# A minibinder at the sheet edge of a MIP18 family-like domain

The target is a MIP18 family-like domain-containing protein, and the binder is a 91-residue minibinder.

Target sequence: MNNNDTVLDALSEVVDPEMGISVTELGLIYGVERKQGHVEVTMTLTSPGCPVAPEIMAAVHRAALSVEDVESVHVNLTFSPVWNPRIHATEDAQMELGVF

Starting design: GLPPFAPLFTEKGGERFDLLVNVAGIGMEVRLDFKNLTAEVQFDDRPEKIFNATVLEHDFDEKRDTILVAFIFTDKDGNLQLWALRARRLQ

Backbone model:
Amino acid sequence: MNNNDTVLDALSEVVDPEMGISVTELGLIYGVERKQGHVEVTMTLTSPGCPVAPEIMAAVHRAALSVEDVESVHVNLTFSPVWNPRIHATEDAQMELGVF
Amino acid sequence: GLPPFAPLFTEKGGERFDLLVNVAGIGMEVRLDFKNLTAEVQFDDRPEKIFNATVLEHDFDEKRDTILVAFIFTDKDGNLQLWALRARRLQ
Repeated sequence: MNNNDTVLDALSEVVDPEMGISVTELGLIYGVERKQGHVEVTMTLTSPGCPVAPEIMAAVHRAALSVEDVESVHVNLTFSPVWNPRIHATEDAQMELGVF
Repeated sequence: GLPPFAPLFTEKGGERFDLLVNVAGIGMEVRLDFKNLTAEVQFDDRPEKIFNATVLEHDFDEKRDTILVAFIFTDKDGNLQLWALRARRLQ
């Protein structure tokens, strides 16, 4: 029986290919909920027109599905709230992005 | 509502499979076409709307008689929705 932290740890290995920073450090993962064998991931992107959206979402689903006893994953992309790096990204990611 | 169950598939011929999904309070039927890499997604609570999806990945585990599939579609609000499912054969 795994908790939400195990899924979030798996997601930390997914990197935004344009930024080169983990999606978790960027603050793109708004939520992870695990109900038995199902994982719901709510996430956003750095912009609504992100051309790599399907690639990032596919990487997120593969990471979540790799966790033991996960049988289904739903990745829900949202822009509510709109991603704000000064709020959502970790301090380390903000420094790497140059947002002070 | 019905208790959740692991996703189930039935084979329809011609590389087509129907999935019955009831997870986390979400019920849907997914009609897969692995030849054309398309799917139709129909949610139980809104059966009048069928979403046309693209199959991104699929595999068949012959030893376990299970399908692994991922598909993506755009919902009515323009948001991308991706599902990945491990489905066993409906007995």

All structures and effects on binding described here are computed, not measured.

In the starting design, a binder strand pairs with an exposed target strand: the backbones of binder L82, A84 and R86 hydrogen-bond to target V75, V73 and E71, respectively. Between them, binder Q81 hydrogen-bonds to target H74 and N76, binder W83 lies against target H38 and H74, and binder L85 meets target S72. Binder V23 and A24 also touch target H38.

A target helix runs alongside. Its P54 meets binder I72, its M57 meets binder L80 and L82, and its H61 lies against binder A70, L82 and A84. Its R62 forms a salt bridge with binder E57.

Each mutant is made by editing the binder, starting from the best design so far, and is compared with that design.

## 1. E57L+W83H

Binder E57 pairs with target R62, while binder W83 covers target H38 and H74. The double edit is computed to be strongly unfavorable, and no reliable binding arrangement emerges. Losing the negative charge or shrinking the aromatic surface could each be responsible. The starting design is kept.

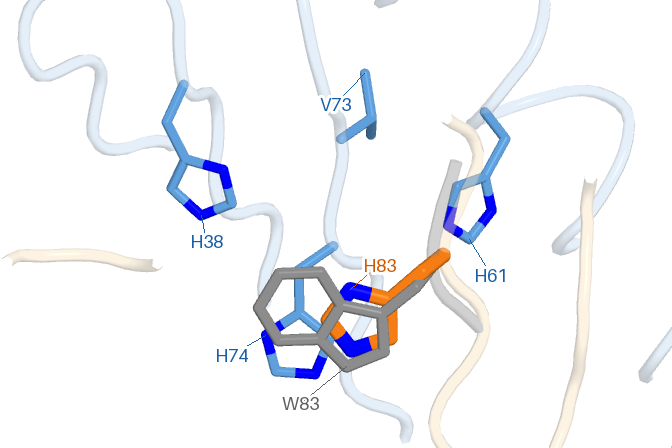
W83H beside target H38, H61, V73 and H74, with the old side chain in gray, the new one in orange and target residues in blue. Here and below, any dashes link polar atoms that lie close in one sampled model; the text follows the consensus of the predictions, so the two can differ.

## 2. E57Y

Tyrosine replaces the glutamate that bridges to target R62, with binder W83 left intact. This mutant comes out far behind in the prediction. Its placement is uncertain, but the likely cost is the ion pair, since a neutral aromatic ring cannot balance arginine's charge.

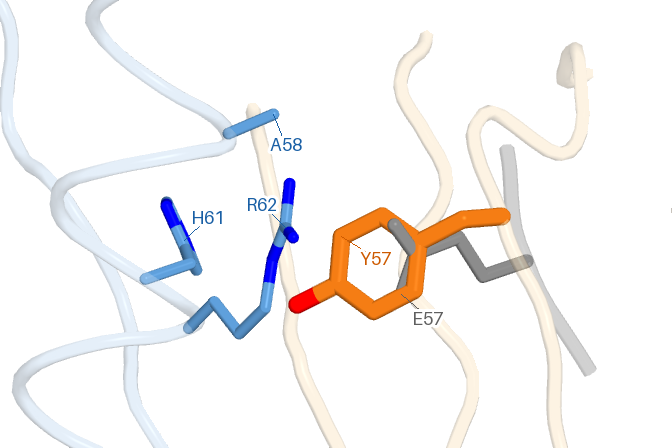
E57Y with target A58, H61 and R62.

## 3. L68F

Binder L68, which only grazes target L65, becomes phenylalanine. The edit is predicted to impair binding severely, and the binder cannot be placed with confidence. A light contact need not mean spare room: the rigid ring may crowd the target helix or the binder's own side chains.

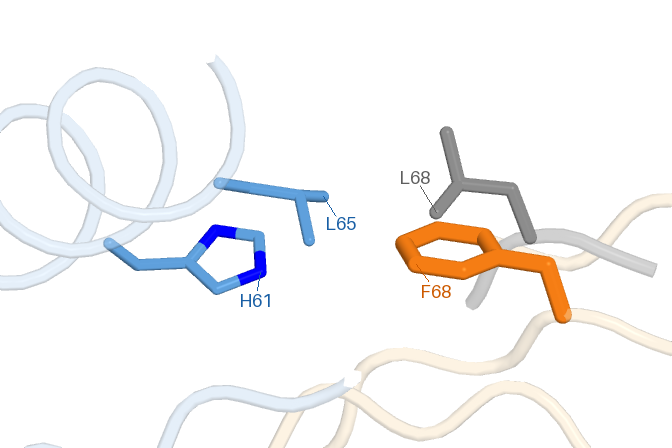
L68F near target H61 and L65.

## 4. I26K+A84W

Binder I26 has no consistent target contact, whereas binder A84 touches target H61 and pairs with the backbone of target V73. Together the edits are predicted to destabilize the complex. No dependable structure results. Tryptophan may be too large for the space beside the helix, though an effect of the lysine cannot be excluded.

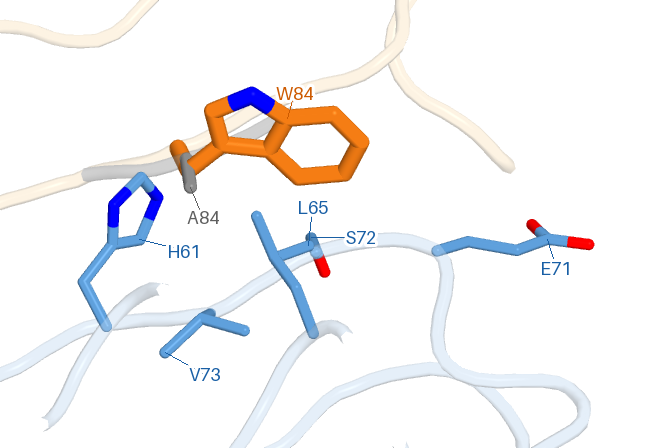
A84W among target H61, L65, E71, S72 and V73.

## 5. V23S+A84N

Polar residues replace binder V23, which rests against target H38, and binder A84, next to target H61. The pair is computed to be highly unfavorable, leaving the new contacts unresolved. Burying a polar group costs energy unless it finds a hydrogen-bond partner, and that penalty could apply at either site.

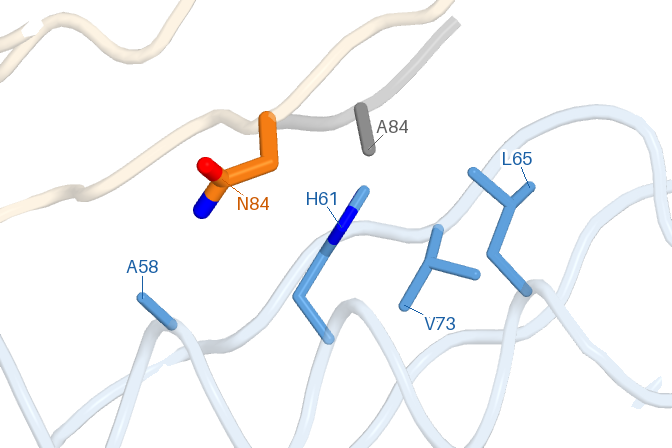
A84N with target A58, H61, L65 and V73.

## 6. L82I+A84M

Binder L82 sits among target M57, H61 and V75, and binder A84 shares the contact with target H61. The mutant comes out behind in the prediction, without a well-defined binding mode. Both replacements are hydrophobic, so shape is the probable issue, whether isoleucine's branching near the backbone or methionine's length.

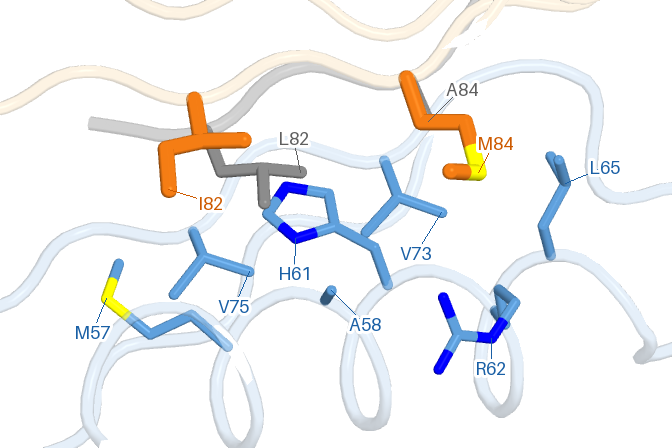
L82I+A84M facing target M57, A58, H61, R62, L65, V73 and V75.

## 7. A84S

This edit adds a hydroxyl to the alanine beside target H61. Predicted binding is essentially unchanged. Serine keeps that contact and the backbone bond to target V73, and adds a hydrogen bond to target H61. It appears small enough to fit, with the new bond perhaps only repaying the cost of removing water from the hydroxyl. Alanine is retained.

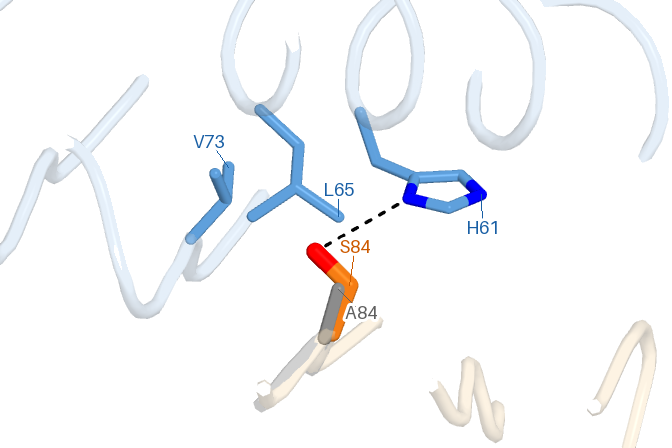
A84S next to target H61, L65 and V73.

## 8. A70S

The same substitution is made at binder A70, another alanine touching target H61. It is predicted to destabilize the complex greatly, and no trustworthy arrangement is found. This site may be tighter than binder position 84, or may offer the hydroxyl no partner. The starting design remains the best design so far.

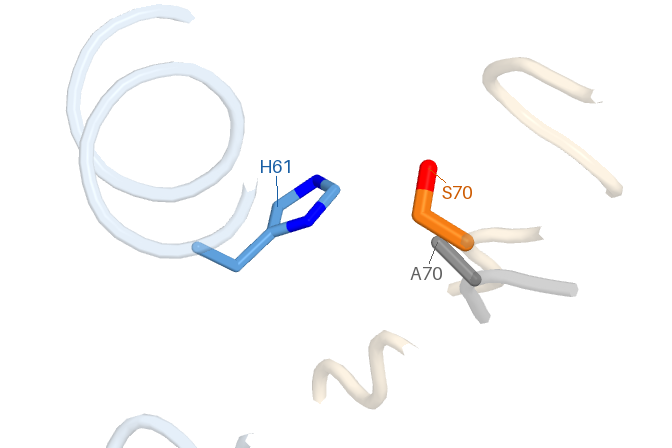
A70S beside target H61.

## 9. P7I

Binder P7, in the first strand, makes only glancing contact with target E71. Changing it to isoleucine is predicted to improve binding greatly. Binder I7 now rests against target E71, and nearby binder F5 gains contacts with target G37, H38 and E71.

Proline restricts the backbone and lacks an amide hydrogen, whereas isoleucine is well suited to strands. Removing the proline plausibly lets this segment settle against the target's loops, bringing the phenylalanine with it. P7I is carried forward in the best design so far.

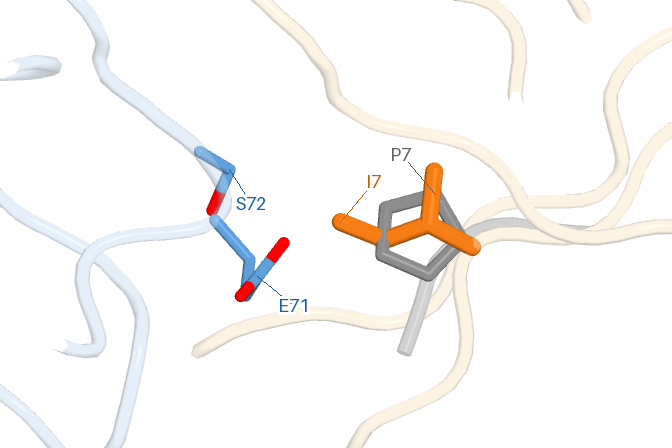
P7I with target E71 and S72.

## 10. E57F

With P7I in place, phenylalanine replaces the glutamate paired with target R62. The prediction puts this mutant far behind. The ring finds no lasting target contact, and binder A70, I72 and L82 lose touch with target H61, P54 and V75, respectively. Together with E57Y, this suggests that the salt bridge helps hold the binder's sheet against the helix.

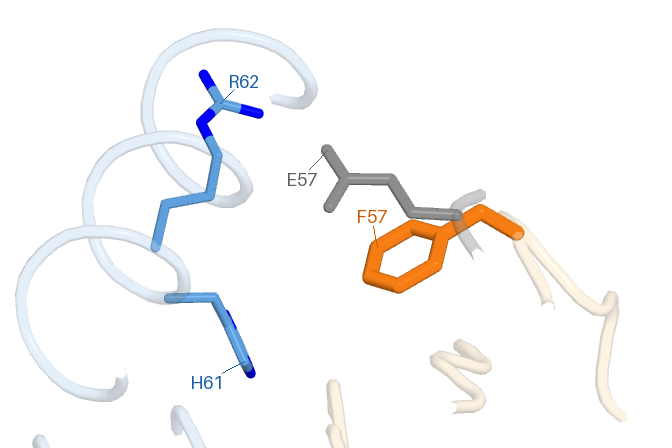
E57F near target H61 and R62.

## 11. V23D+L82M

Binder V23 touches target H38, and in the best design so far binder L82 contacts target M57, A58, H61 and V75. The combination is predicted to impair binding sharply.

Binder D23 gains hydrogen bonds to target H38 and S72. Binder M82 keeps the helix contacts and the backbone bond but no longer nestles against target V75, and binder I72 parts from target P54. The added bonds apparently fail to offset a partly buried charge, looser hydrophobic packing, or both.

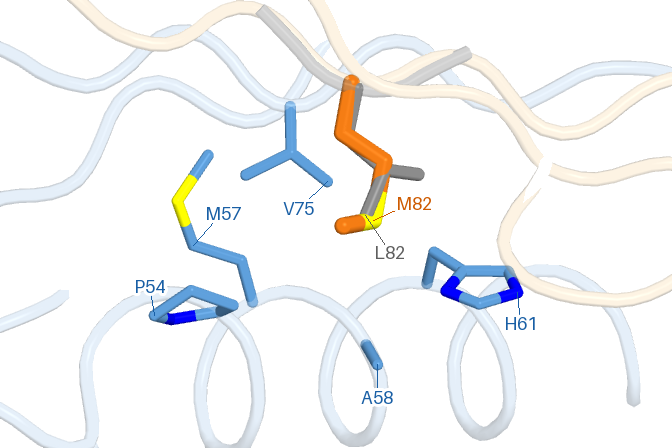
L82M among target P54, M57, A58, H61 and V75.

## 12. A70G

Glycine removes the methyl group with which binder A70 meets target H61. This small deletion is computed to be very unfavorable. Only a faint contact remains, and although binder E57 gains a hydrogen bond to target H61, binder A24 loses contact with target K35 and binder Q81 loses its bond to target N76.

With serine also disfavored, the site seems to need a small nonpolar group. Glycine's flexibility may additionally loosen the strand.

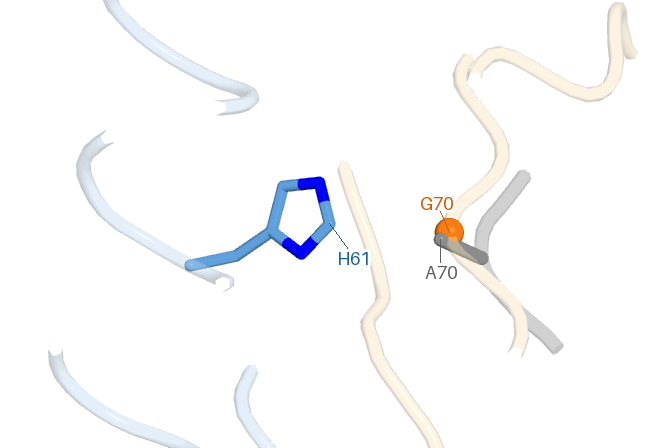
A70G opposite target H61.

## 13. W83Y

Binder W83, spanning target H38 and H74, becomes tyrosine. The two designs come out about level in the prediction. Tyrosine keeps the contact with target H74 but not H38, while binder L80 gains one with target P54. A smaller aromatic side chain thus appears adequate here, though the best design so far keeps tryptophan.

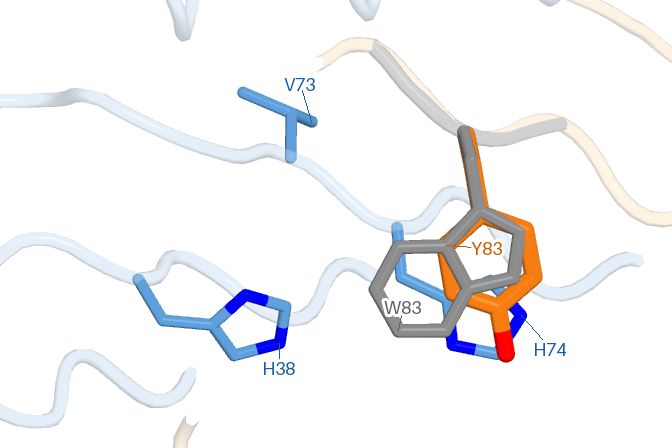
W83Y with target H38, V73 and H74.

## 14. L82R+R86V

Binder L82 fits between the target helix and target V75. Binder R86 lies against target E71, now with a salt bridge as well as its backbone bond. Replacing both is predicted to destabilize the complex severely, and the binder's position becomes uncertain. One edit puts a charge in a largely nonpolar site and the other removes an ion pair, so either could explain the result.

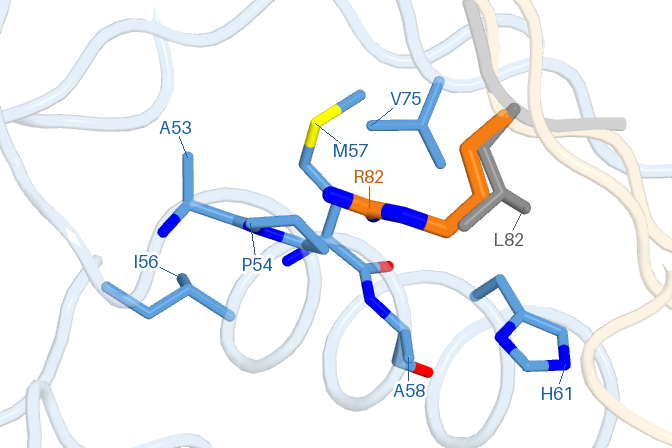
L82R, overlaid on the earlier design's pose, with target A53, P54, I56, M57, A58, H61 and V75.

## 15. A84Q

Glutamine replaces the alanine that adjoins target H61 and pairs with target V73. The edit is computed to be strongly unfavorable and yields no credible docking. Serine is tolerated here, so size is a likelier cause than polarity. Crowding would also fit the earlier mutants carrying tryptophan, asparagine or methionine at this position, although each has a second edit.

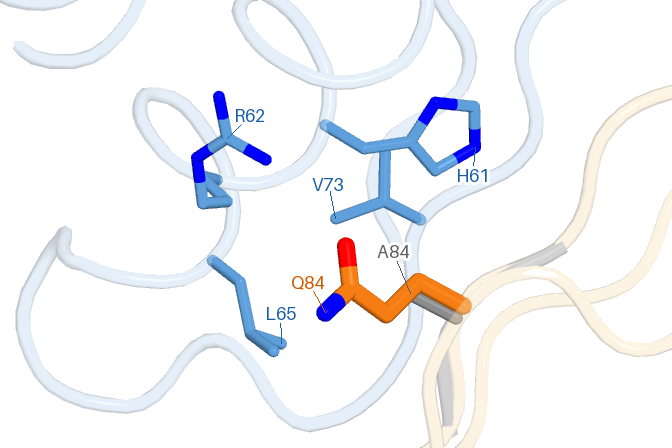
A84Q near target H61, R62, L65 and V73.

## 16. I7R

Binder I7, resting against target E71, becomes arginine. The change is computed to be roughly neutral. Arginine keeps the contact and adds a salt bridge, while binder F5 trades target G37 and E71 for Q36, among other shifts.

That two such different residues perform alike suggests that the gain from P7I owes much to the removal of proline. Isoleucine stays.

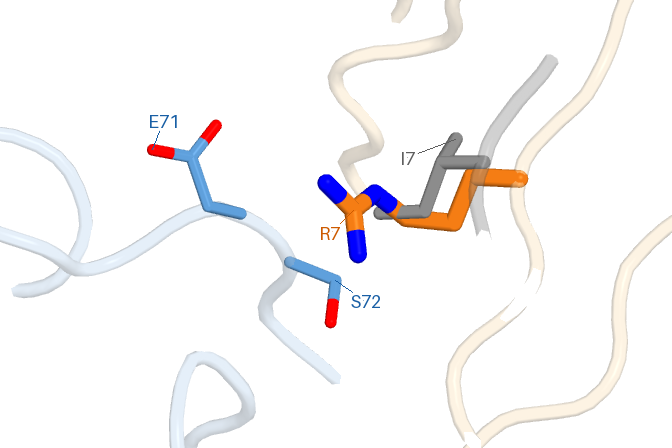
I7R beside target E71 and S72.

## 17. N79E+Q81N

Binder N79 just brushes target L77, and binder Q81 hydrogen-bonds to target H74 and N76. This mutant comes out ahead in the prediction.

Binder E79 hydrogen-bonds to target N76 and T78 and lies against target L77 and T78. The shorter binder N81 keeps only the bond to target H74, and binder L82 loses its side-chain contact with target V75. Glutamate's reach may extend the interface along the target strand, but neither edit is tested alone, so the credit belongs to the pair. Both are carried forward.

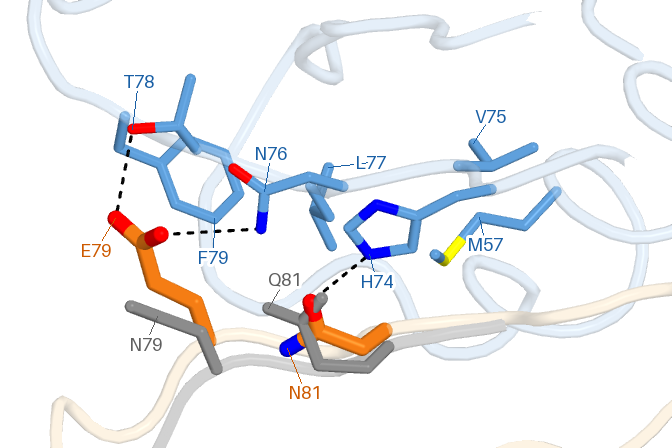
N79E+Q81N with target M57, H74, V75, N76, L77, T78 and F79.

## The best design and what the target favors

The best design overall is P7I+N79E+Q81N, which comes out far ahead of the start in the prediction and has a confidently modelled interface.

Final sequence: GLPPFAILFTEKGGERFDLLVNVAGIGMEVRLDFKNLTAEVQFDDRPEKIFNATVLEHDFDEKRDTILVAFIFTDKDGELNLWALRARRLQ

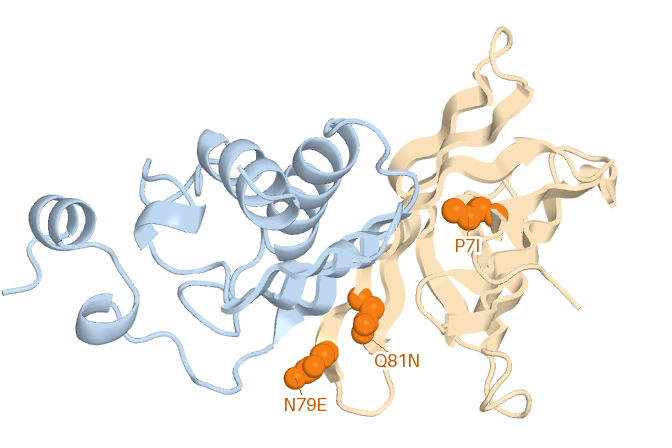
The whole final complex, with the target in pale blue, the binder in pale orange and the side chains that differ from the start as orange spheres.

The predictions favor a binder that extends the target's sheet, with the backbones of binder L80, L82, A84 and R86 bonded to target L77, V75, V73 and E71. At one end, they prefer binder E79 and N81 together, facing the target's polar H74, N76 and T78. At the other, they prefer isoleucine or arginine to proline at binder position 7, with binder F5 reaching the target's loops. Tryptophan and tyrosine serve about equally at binder position 83, over target H74.

Against the target helix, the predictions are more restrictive. They favor glutamate at binder position 57 to pair with target R62, and small side chains around target H61: alanine at binder position 70, and alanine or serine at 84. Leucine remains the supported choice at binder positions 68 and 82, as does valine at 23, although 82 and 23 are changed only in double mutants.

The substitutions to avoid in the binder, on these predictions, are aromatic rings at 57, phenylalanine at 68, glycine or serine at 70, and larger side chains at 84. An extra hydrogen bond or salt bridge does not by itself ensure better predicted binding, so each should be judged together with the packing around it.